Shaping a nanobody against an AlpA family phage regulatory protein

A protein surface that mixes aromatic rings, prolines and exposed backbone poses two chemical problems at once. A binder must cover the nonpolar groups closely, and it must offer hydrogen bonds to the polar groups from which it displaces water. The AlpA family phage regulatory protein from Psychrobacter presents such a surface, formed by helices and their adjoining loops. The structures and binding outcomes described here all come from computational prediction, not from measurement.

The target sequence, possibly one domain of the protein, is: MLPSQDTEHTHIENSDVVTNYLPHQGMSRAKDILPFLPFGRTTLHEWSQNGRFPASIKLSPTMVAWRNADVIEWLENHSNPVNNAQEIINE

The starting nanobody is: QWQLVESGGGLVQAGGSLRLSCTASGFTSTAIWEGWYRQTAGNEREWVAFILSNGPTYYADSVKGRFTISRDNAKNTVYLQMNSLKPEDTAVYYCAALFRGRGGHSWGQGTPVTVSS

Computed backbone of the complex, before any changes:
């Protein structure tokens, strides 16, 4: 197999950044999504509550999760210049 | 195959400035985001600043107004300009990036920064 062909795969499968590790269908807890985020647990929860990151879903009184599709979309939208032009706020 | 290499750390007096650099070497896929973390002895690594591939920048409250993250795509390099340094900024600084197709973000080896009073 050619190693150089694995750096940029142009096939539509696996076009999402993280779909091999976060299936598009399903939900994940904080520990499973944090490795893909540029911030930590405190910011994850704050931004989920203030709209800067997808809202969590309550699974029980003490357990929250995020839809994998929402996390993937957030990562892809922030890699898209049009979506982030509106978020010029001093964070 | 690829790696993140930090440089620019060192010893500086309080009130001084340093500029850290992080260069991705080898061939690289498109990064989704790049950022800087820091770690003091006995503590967990904390994020400092990050820049998204489409340009927006974000900063931890403790560094807002003093640190600036920027990117030079021609050099495949991300910078952290650190101004008005305080002894509390003393840490090992790590470059981090999330590349497409990875199971999580990748780290550099770290560059120590010491701010003396």
């Amino acid at each position: 197999m050619l190693p150089s062909q694995d750096t940029e795969h142009t096939h539509i499968e696996n076009s999402d950044v993280v779909t091999n590790y976060l299936p598009h269908q399903g939900m994940s807890r904080a520990k499973d999504i944090l490795p893909f985020l540029p911030f930590g647990r405190t910011t994850l929860h704050e931004w989920s509550q203030n709209g800067r990151f997808p809202a969590s879903i309550k699974l029980s009184p003490t357990m929250v999760a995020w839809r994998n599709a929402d996390v993937i979309e957030w990562l892809e939208n922030h890699s898209n210049p049009v979506n982030n032009a509106q978020e010029i706020i001093n964070e | 195959q690829w790696q993140l290499v930090e440089s620019g750390g060192g010893l500086v007096q309080a009130g001084g400035s340093l500029r850290l650099s992080c260069t991705a070497s080898g061939f690289t896929s498109t990064a989704i985001w790049e950022g800087w973390y820091r770690q003091t002895a006995g503590n967990e690594r904390e994020w400092v600043a990050f820049i998204l591939s489409n340009g927006p920048t974000y900063y931890a409250d403790s560094v807002k107004g003093r640190f600036t993250i920027s990117r030079d795509n021609a050099k495949n390099t991300v910078y952290l300009q650190m101004n008005s340094l305080k002894p509390e900024d003393t840490a090992v600084y790590y470059c981090a990036a999330l590349f497409r197709g990875r199971g999580g973000h990748s780290w550099g080896q770290g560059t120590p920064v010491t701010v003396s009073s």

Residues are numbered sequentially along each chain, not by an antibody scheme. In the starting model, the nanobody gathers around the target stretch from P35 to F39, using W33 of CDR1, F50 of CDR2, L98 and H105 of CDR3, and framework residues Y37 and W47. The target has a W47 of its own, which meets binder F50 and Y58. Each variant is made from the best design so far, called the working design, and is compared with it. All mutations are in the binder.

The first variant is F50M/F99Y. F50 rests against target P38, F39 and W47, while F99 in CDR3 has no steady target contact. The pair is expected to reduce affinity and is not kept. The model cannot place this variant reliably. A flexible methionine may substitute poorly for a flat ring among the target's rings, but the two mutations cannot be judged separately.

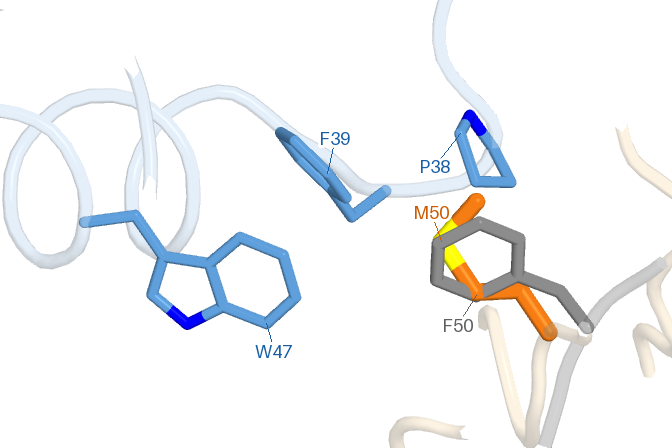
F50M beside target P38, F39 and W47, with the old side chain in gray, the new one in orange and target residues in blue. Throughout, dashed lines are the polar contacts of just the one model drawn; the text counts only contacts that most of the models share.

W33Y changes a tryptophan that hydrogen bonds to the backbone of target F36 and lies against target F36, L37 and P38. Predicted binding is about the same, so W33 stays. Tyrosine keeps these contacts and adds target L75. In a shifted pose, binder N54 gains target N77, L52 leaves target H78, and H105 loses its packing and backbone-to-backbone bond with target P35. An aromatic ring bearing a hydrogen-bond donor seems to serve in either form.

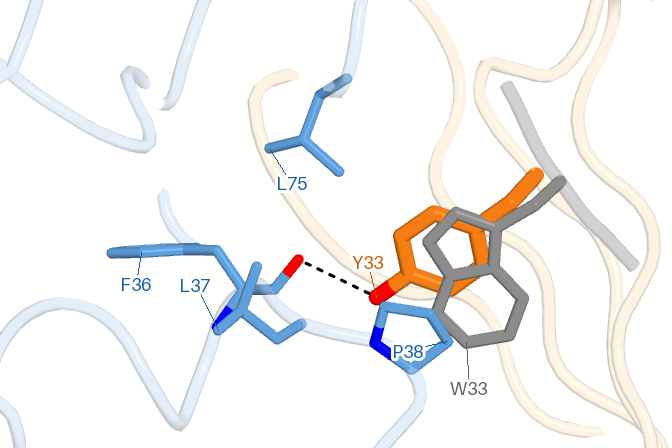
W33Y with target F36, L37, P38 and L75.

F50W enlarges the ring that meets target P38, F39 and W47. The variant is a poorer predicted binder and is set aside. No dependable pose emerges, but a reasonable inference is that the indole is too bulky for the space the phenyl ring occupies.

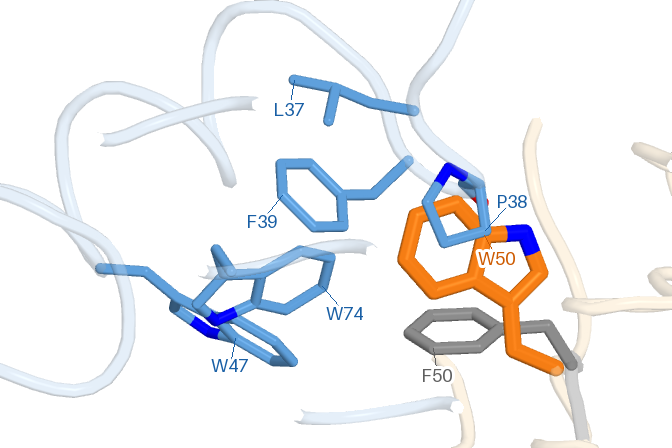
F50W laid onto the earlier pose, among target L37, P38, F39, W47 and W74.

T30Y/R102F introduces aromatic residues into CDR1 and CDR3. T30 has no consistent partner, and R102 only grazes target V17, Y21 and F36. The modelled interface is essentially as good as before, and the starting design remains the working design. Y30 finds no steady contact, and F102 brushes the same residues as the arginine. Presumably a ring adds little unless it settles closely against the target.

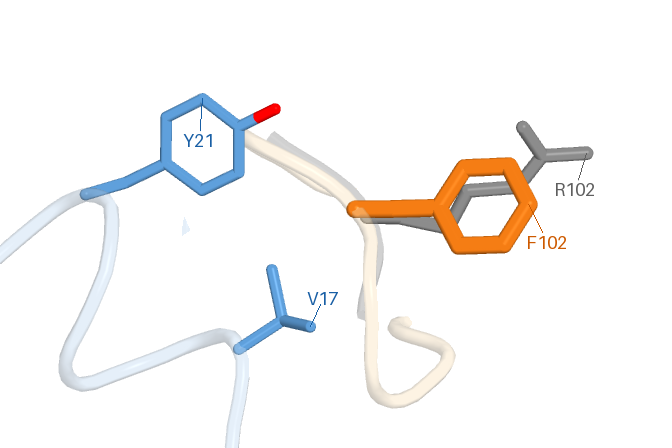
R102F near target V17 and Y21.

H105K replaces a histidine that lies against target P35 and hydrogen bonds to its backbone. The modelled interface improves, and this variant becomes the working design. K105 retains the packing and the backbone-to-backbone bond with P35, and it also bonds to the backbone of target L34 and L37. Elsewhere, binder S53 gains hydrogen bonds to the backbone of target H78 and S79. Carbonyl oxygens are often left unpaired where a helix gives way to a loop, and the long, positively charged lysine probably reaches them better than histidine can.

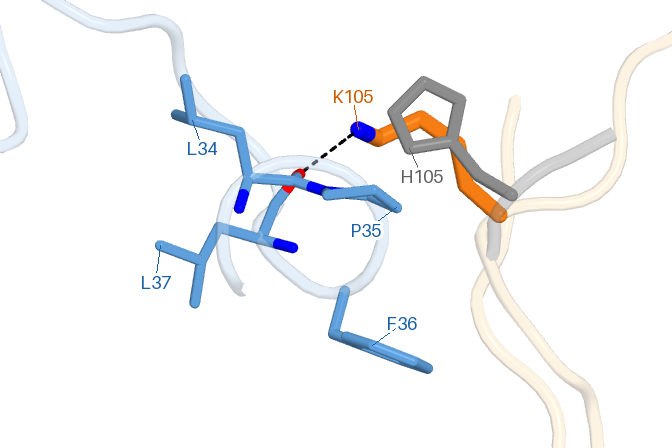
H105K alongside target L34, P35, F36 and L37.

R100L/R102K alters both CDR3 arginines. R100 forms a salt bridge with target E76, whereas R102 now just skims target Y21 and F36. By the model, this variant is much less likely to bind, and it is dropped. Its position on the target is uncertain. Loss of the salt bridge is the likelier cause, since lysine preserves the charge at 102, although the pair does not isolate it.

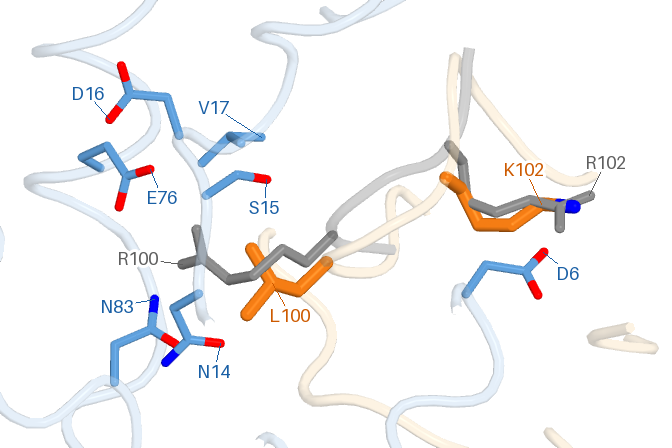
R100L/R102K laid onto the earlier pose, with target residues including D16, V17 and E76.

In I32L/G103S, the CDR1 isoleucine being replaced touches target V17 in the working design, and the CDR3 glycine makes only glancing contact with target Y21, P35 and F36. The mutations are expected to enhance affinity, and both are carried forward. L32 lies against target E76, and S103 against target Y21. The pose shifts, moving binder L52 from target H78 to W74 and removing the bonds from S53 to target H78 and S79. Better packing may outweigh those lost bonds, but neither mutation can take the credit alone.

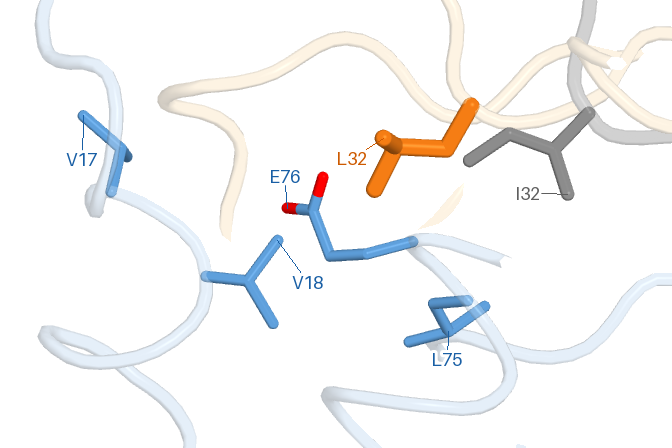
I32L with target V17, V18, L75 and E76.

L98I exchanges a leucine in contact with target F36 and L75 for its isomer. The modelled interface deteriorates sharply, so L98 is retained. I98 still touches F36 but no longer reaches L75. As the pose moves, W33 loses its packing against target F36, and K105 loses its backbone-to-backbone bond with target P35. Since size and hydrophobicity hardly change, shape is the likely cause: isoleucine branches next to the backbone, while leucine carries its bulk farther out.

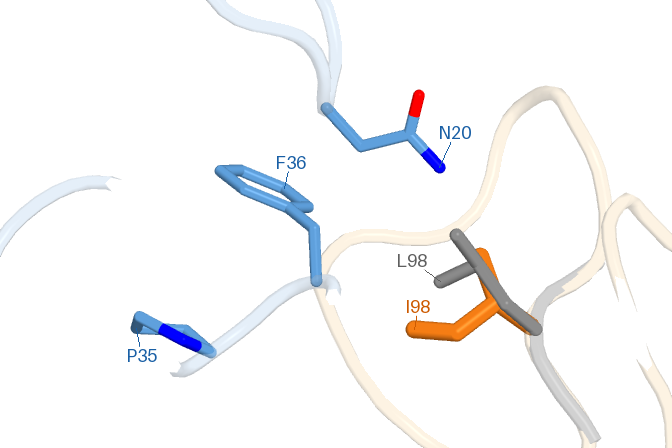
L98I near target N20, P35 and F36, with the old binder laid onto the new pose.

W33M removes the indole that covers target F36, L37 and P38 and bonds to the F36 backbone. The result is a far poorer predicted binder, and it is not kept. The model offers no trustworthy arrangement of the complex. Methionine has neither a ring nor a side-chain donor, so the earlier tolerance of tyrosine suggests that one or both features matter here.

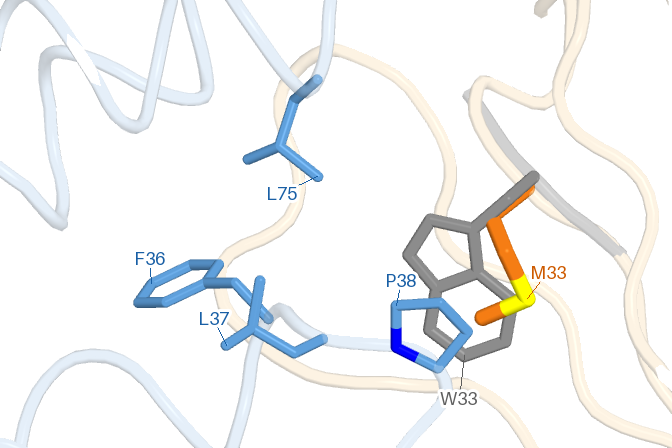
W33M laid onto the earlier pose, beside target F36, L37, P38 and L75.

R100Y changes only the arginine paired with target E76. This mutation is expected to reduce affinity, and the arginine stays. Y100 lies against target D16 in a shifted pose, and K105 trades its backbone-to-backbone bond with target P35 for another hydrogen bond to that residue's backbone. Packing by a neutral ring apparently does not repay the loss of the charge pair.

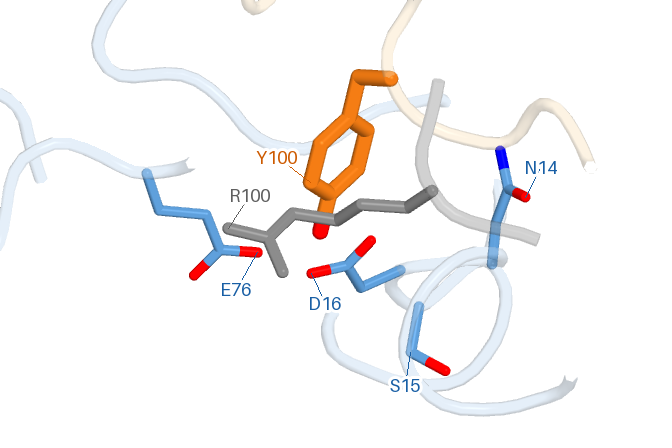
R100Y with target N14, S15, D16 and E76.

L98V/R100Y combines that same replacement of the salt-bridging arginine with a shortening of the leucine that touches target F36 and L75. Binding becomes much less likely in the model, and the working design stands. No reliable pose is available to inspect. Because the setback is larger than with R100Y alone, valine probably adds a cost of its own, consistent with its short reach and isoleucine-like branching.

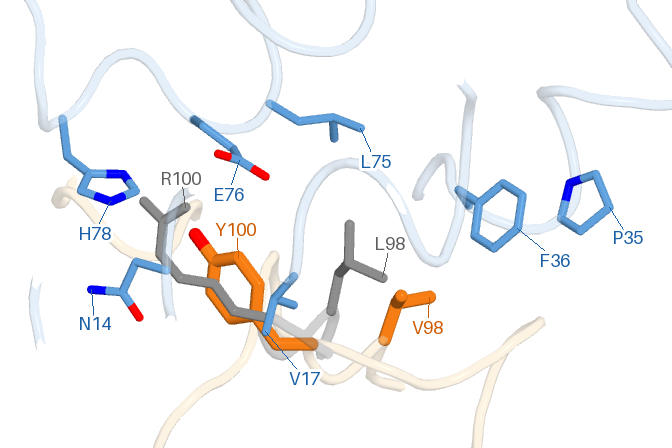
L98V/R100Y with target residues including P35, F36, L75 and E76.

F50V puts a small aliphatic group in place of the ring lying against target P38, F39 and W47. Predicted affinity falls steeply, and the variant is discarded. V50 reaches only P38. The binder shifts, bringing L52 against target H78 and S53 against target S79, while R100 gains a hydrogen bond to S79. These additions seem unable to replace the lost aromatic packing.

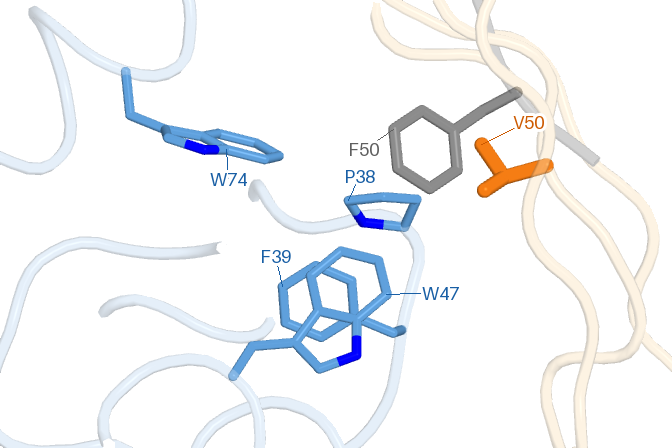
F50V among target P38, F39, W47 and W74.

F50Y/S53P/T57N/L98Q makes changes in CDR2 and CDR3 together. F50 contacts target P38, F39 and W47, S53 grazes target N77, T57 has no steady partner, and L98 contacts target F36 and L75. This is a much poorer predicted binder, and none of its mutations is kept. The model does not settle on a binding pose. Placing polar glutamine against nonpolar target residues is one plausible cost, but the tyrosine hydroxyl or the backbone constraint of proline could also contribute.

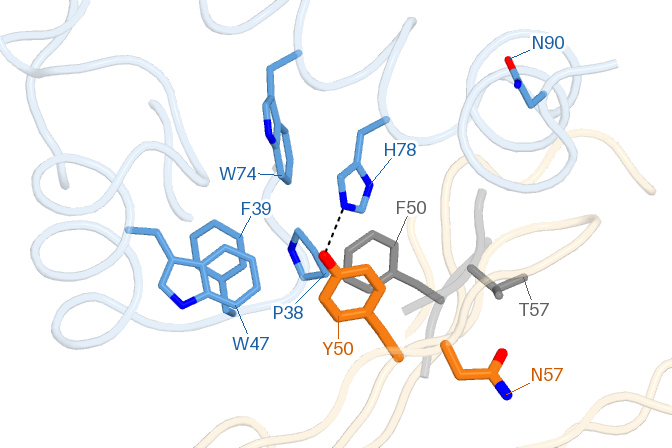
F50Y and T57N with target residues including P38, F39, W47 and W74.

L52N/S53D makes CDR2 more polar. L52 rests against target W74 and N77, and S53 lies just within reach of N77. The modelled interface deteriorates greatly, so both original residues remain. The pose shifts, and neither N52 nor D53 holds a steady contact. Lost nonpolar cover over target W74 may be responsible, as may an added negative charge with no partner.

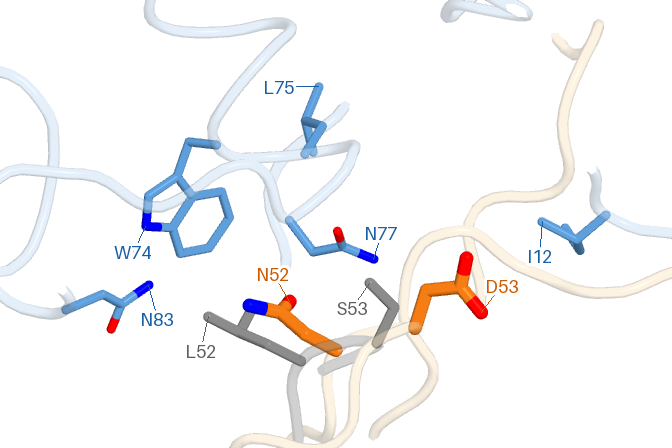
L52N/S53D with target residues including W74, L75 and N77.

F50Y, now made alone, adds a hydroxyl to the ring that meets target P38, F39 and W47. It is expected to reduce affinity severely and is not adopted. Y50 touches the same residues, but the pose shifts: binder L52 leaves target W74 for H78, and N54 bonds to the H78 backbone. The contacts alone do not explain so large an effect. The hydroxyl may be crowded or buried without a partner, which would fit a site closely matched to phenylalanine.

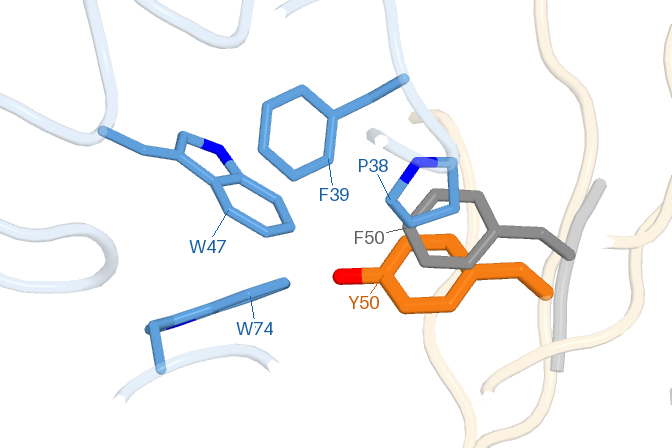
F50Y among target P38, F39, W47 and W74.

S29G/A31P/F99Y/R102L alters CDR1 and CDR3. S29, A31 and F99 have no steady target contacts, and R102 lightly brushes target V17, Y21 and F36. By the model, the variant is more likely to bind, and it becomes the working design. The pose shifts, yet G29, P31 and Y99 make no steady contacts, and L102 only skims F36. Direct contacts therefore do not account for the gain. Altered loop shape or flexibility is a possibility, with no single mutation identifiable as the cause.

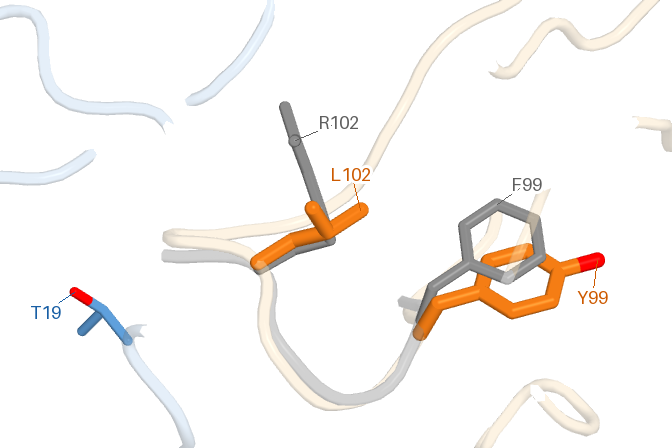
R102L and F99Y with target T19, the old binder laid onto the new pose.

P56I replaces a CDR2 proline in marginal contact with target N80. Expected affinity is about unchanged, and P56 stays. I56 has no steady target contact, suggesting that this side chain contributes little to the interface.

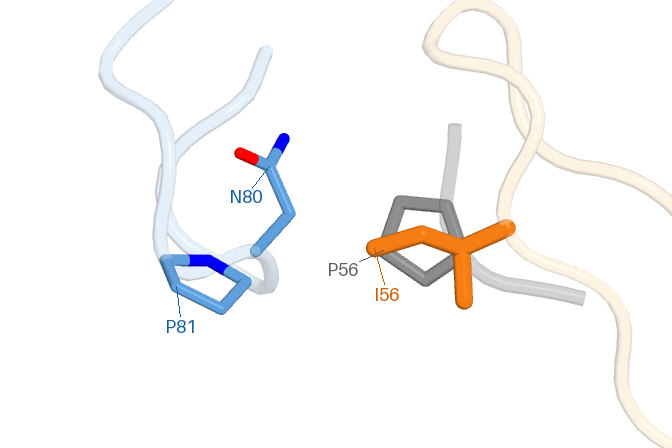
P56I near target N80 and P81.

The best design overall carries S29G/A31P/I32L/F99Y/R102L/G103S/H105K. It is a far better predicted binder than the starting nanobody, although confidence in its modelled interface is only moderate.

Its sequence is: QWQLVESGGGLVQAGGSLRLSCTASGFTGTPLWEGWYRQTAGNEREWVAFILSNGPTYYADSVKGRFTISRDNAKNTVYLQMNSLKPEDTAVYYCAALYRGLSGKSWGQGTPVTVSS

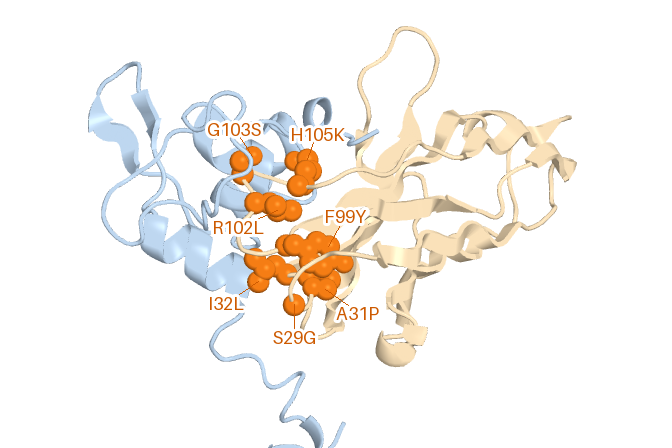
The whole final complex, with the target in pale blue, the binder in pale orange and side chains that differ from the start as orange spheres.

The predictions favor a binder that fits closely around target L34 to F39 while hydrogen bonding to the backbone there. Binder position 50 is best served by phenylalanine against target P38, F39 and W47, and position 98 by leucine against target F36 and L75. Position 33 suits an aromatic donor, with tryptophan retained and tyrosine comparable in the starting design. Lysine at 105 engages the backbone of target L34 and L37, and arginine at 100 pairs with target E76. Binder Y37 adds backbone hydrogen bonds, binder W47 and Y58 cover target W47, and binder N54 meets target N80, although no variant tests these residues.

The predictions disfavor a smaller, larger or hydroxylated side chain at 50, branching next to the backbone at 98, methionine at 33, loss of the positive charge at 100, and the polar pair N52/D53. They favor L32/S103 and G29/P31/Y99/L102 as groups, without showing which members matter. The loop positions around the edge of the site thus appear to offer room for variation, provided that the central packing, the backbone hydrogen bonds and the salt bridge are preserved.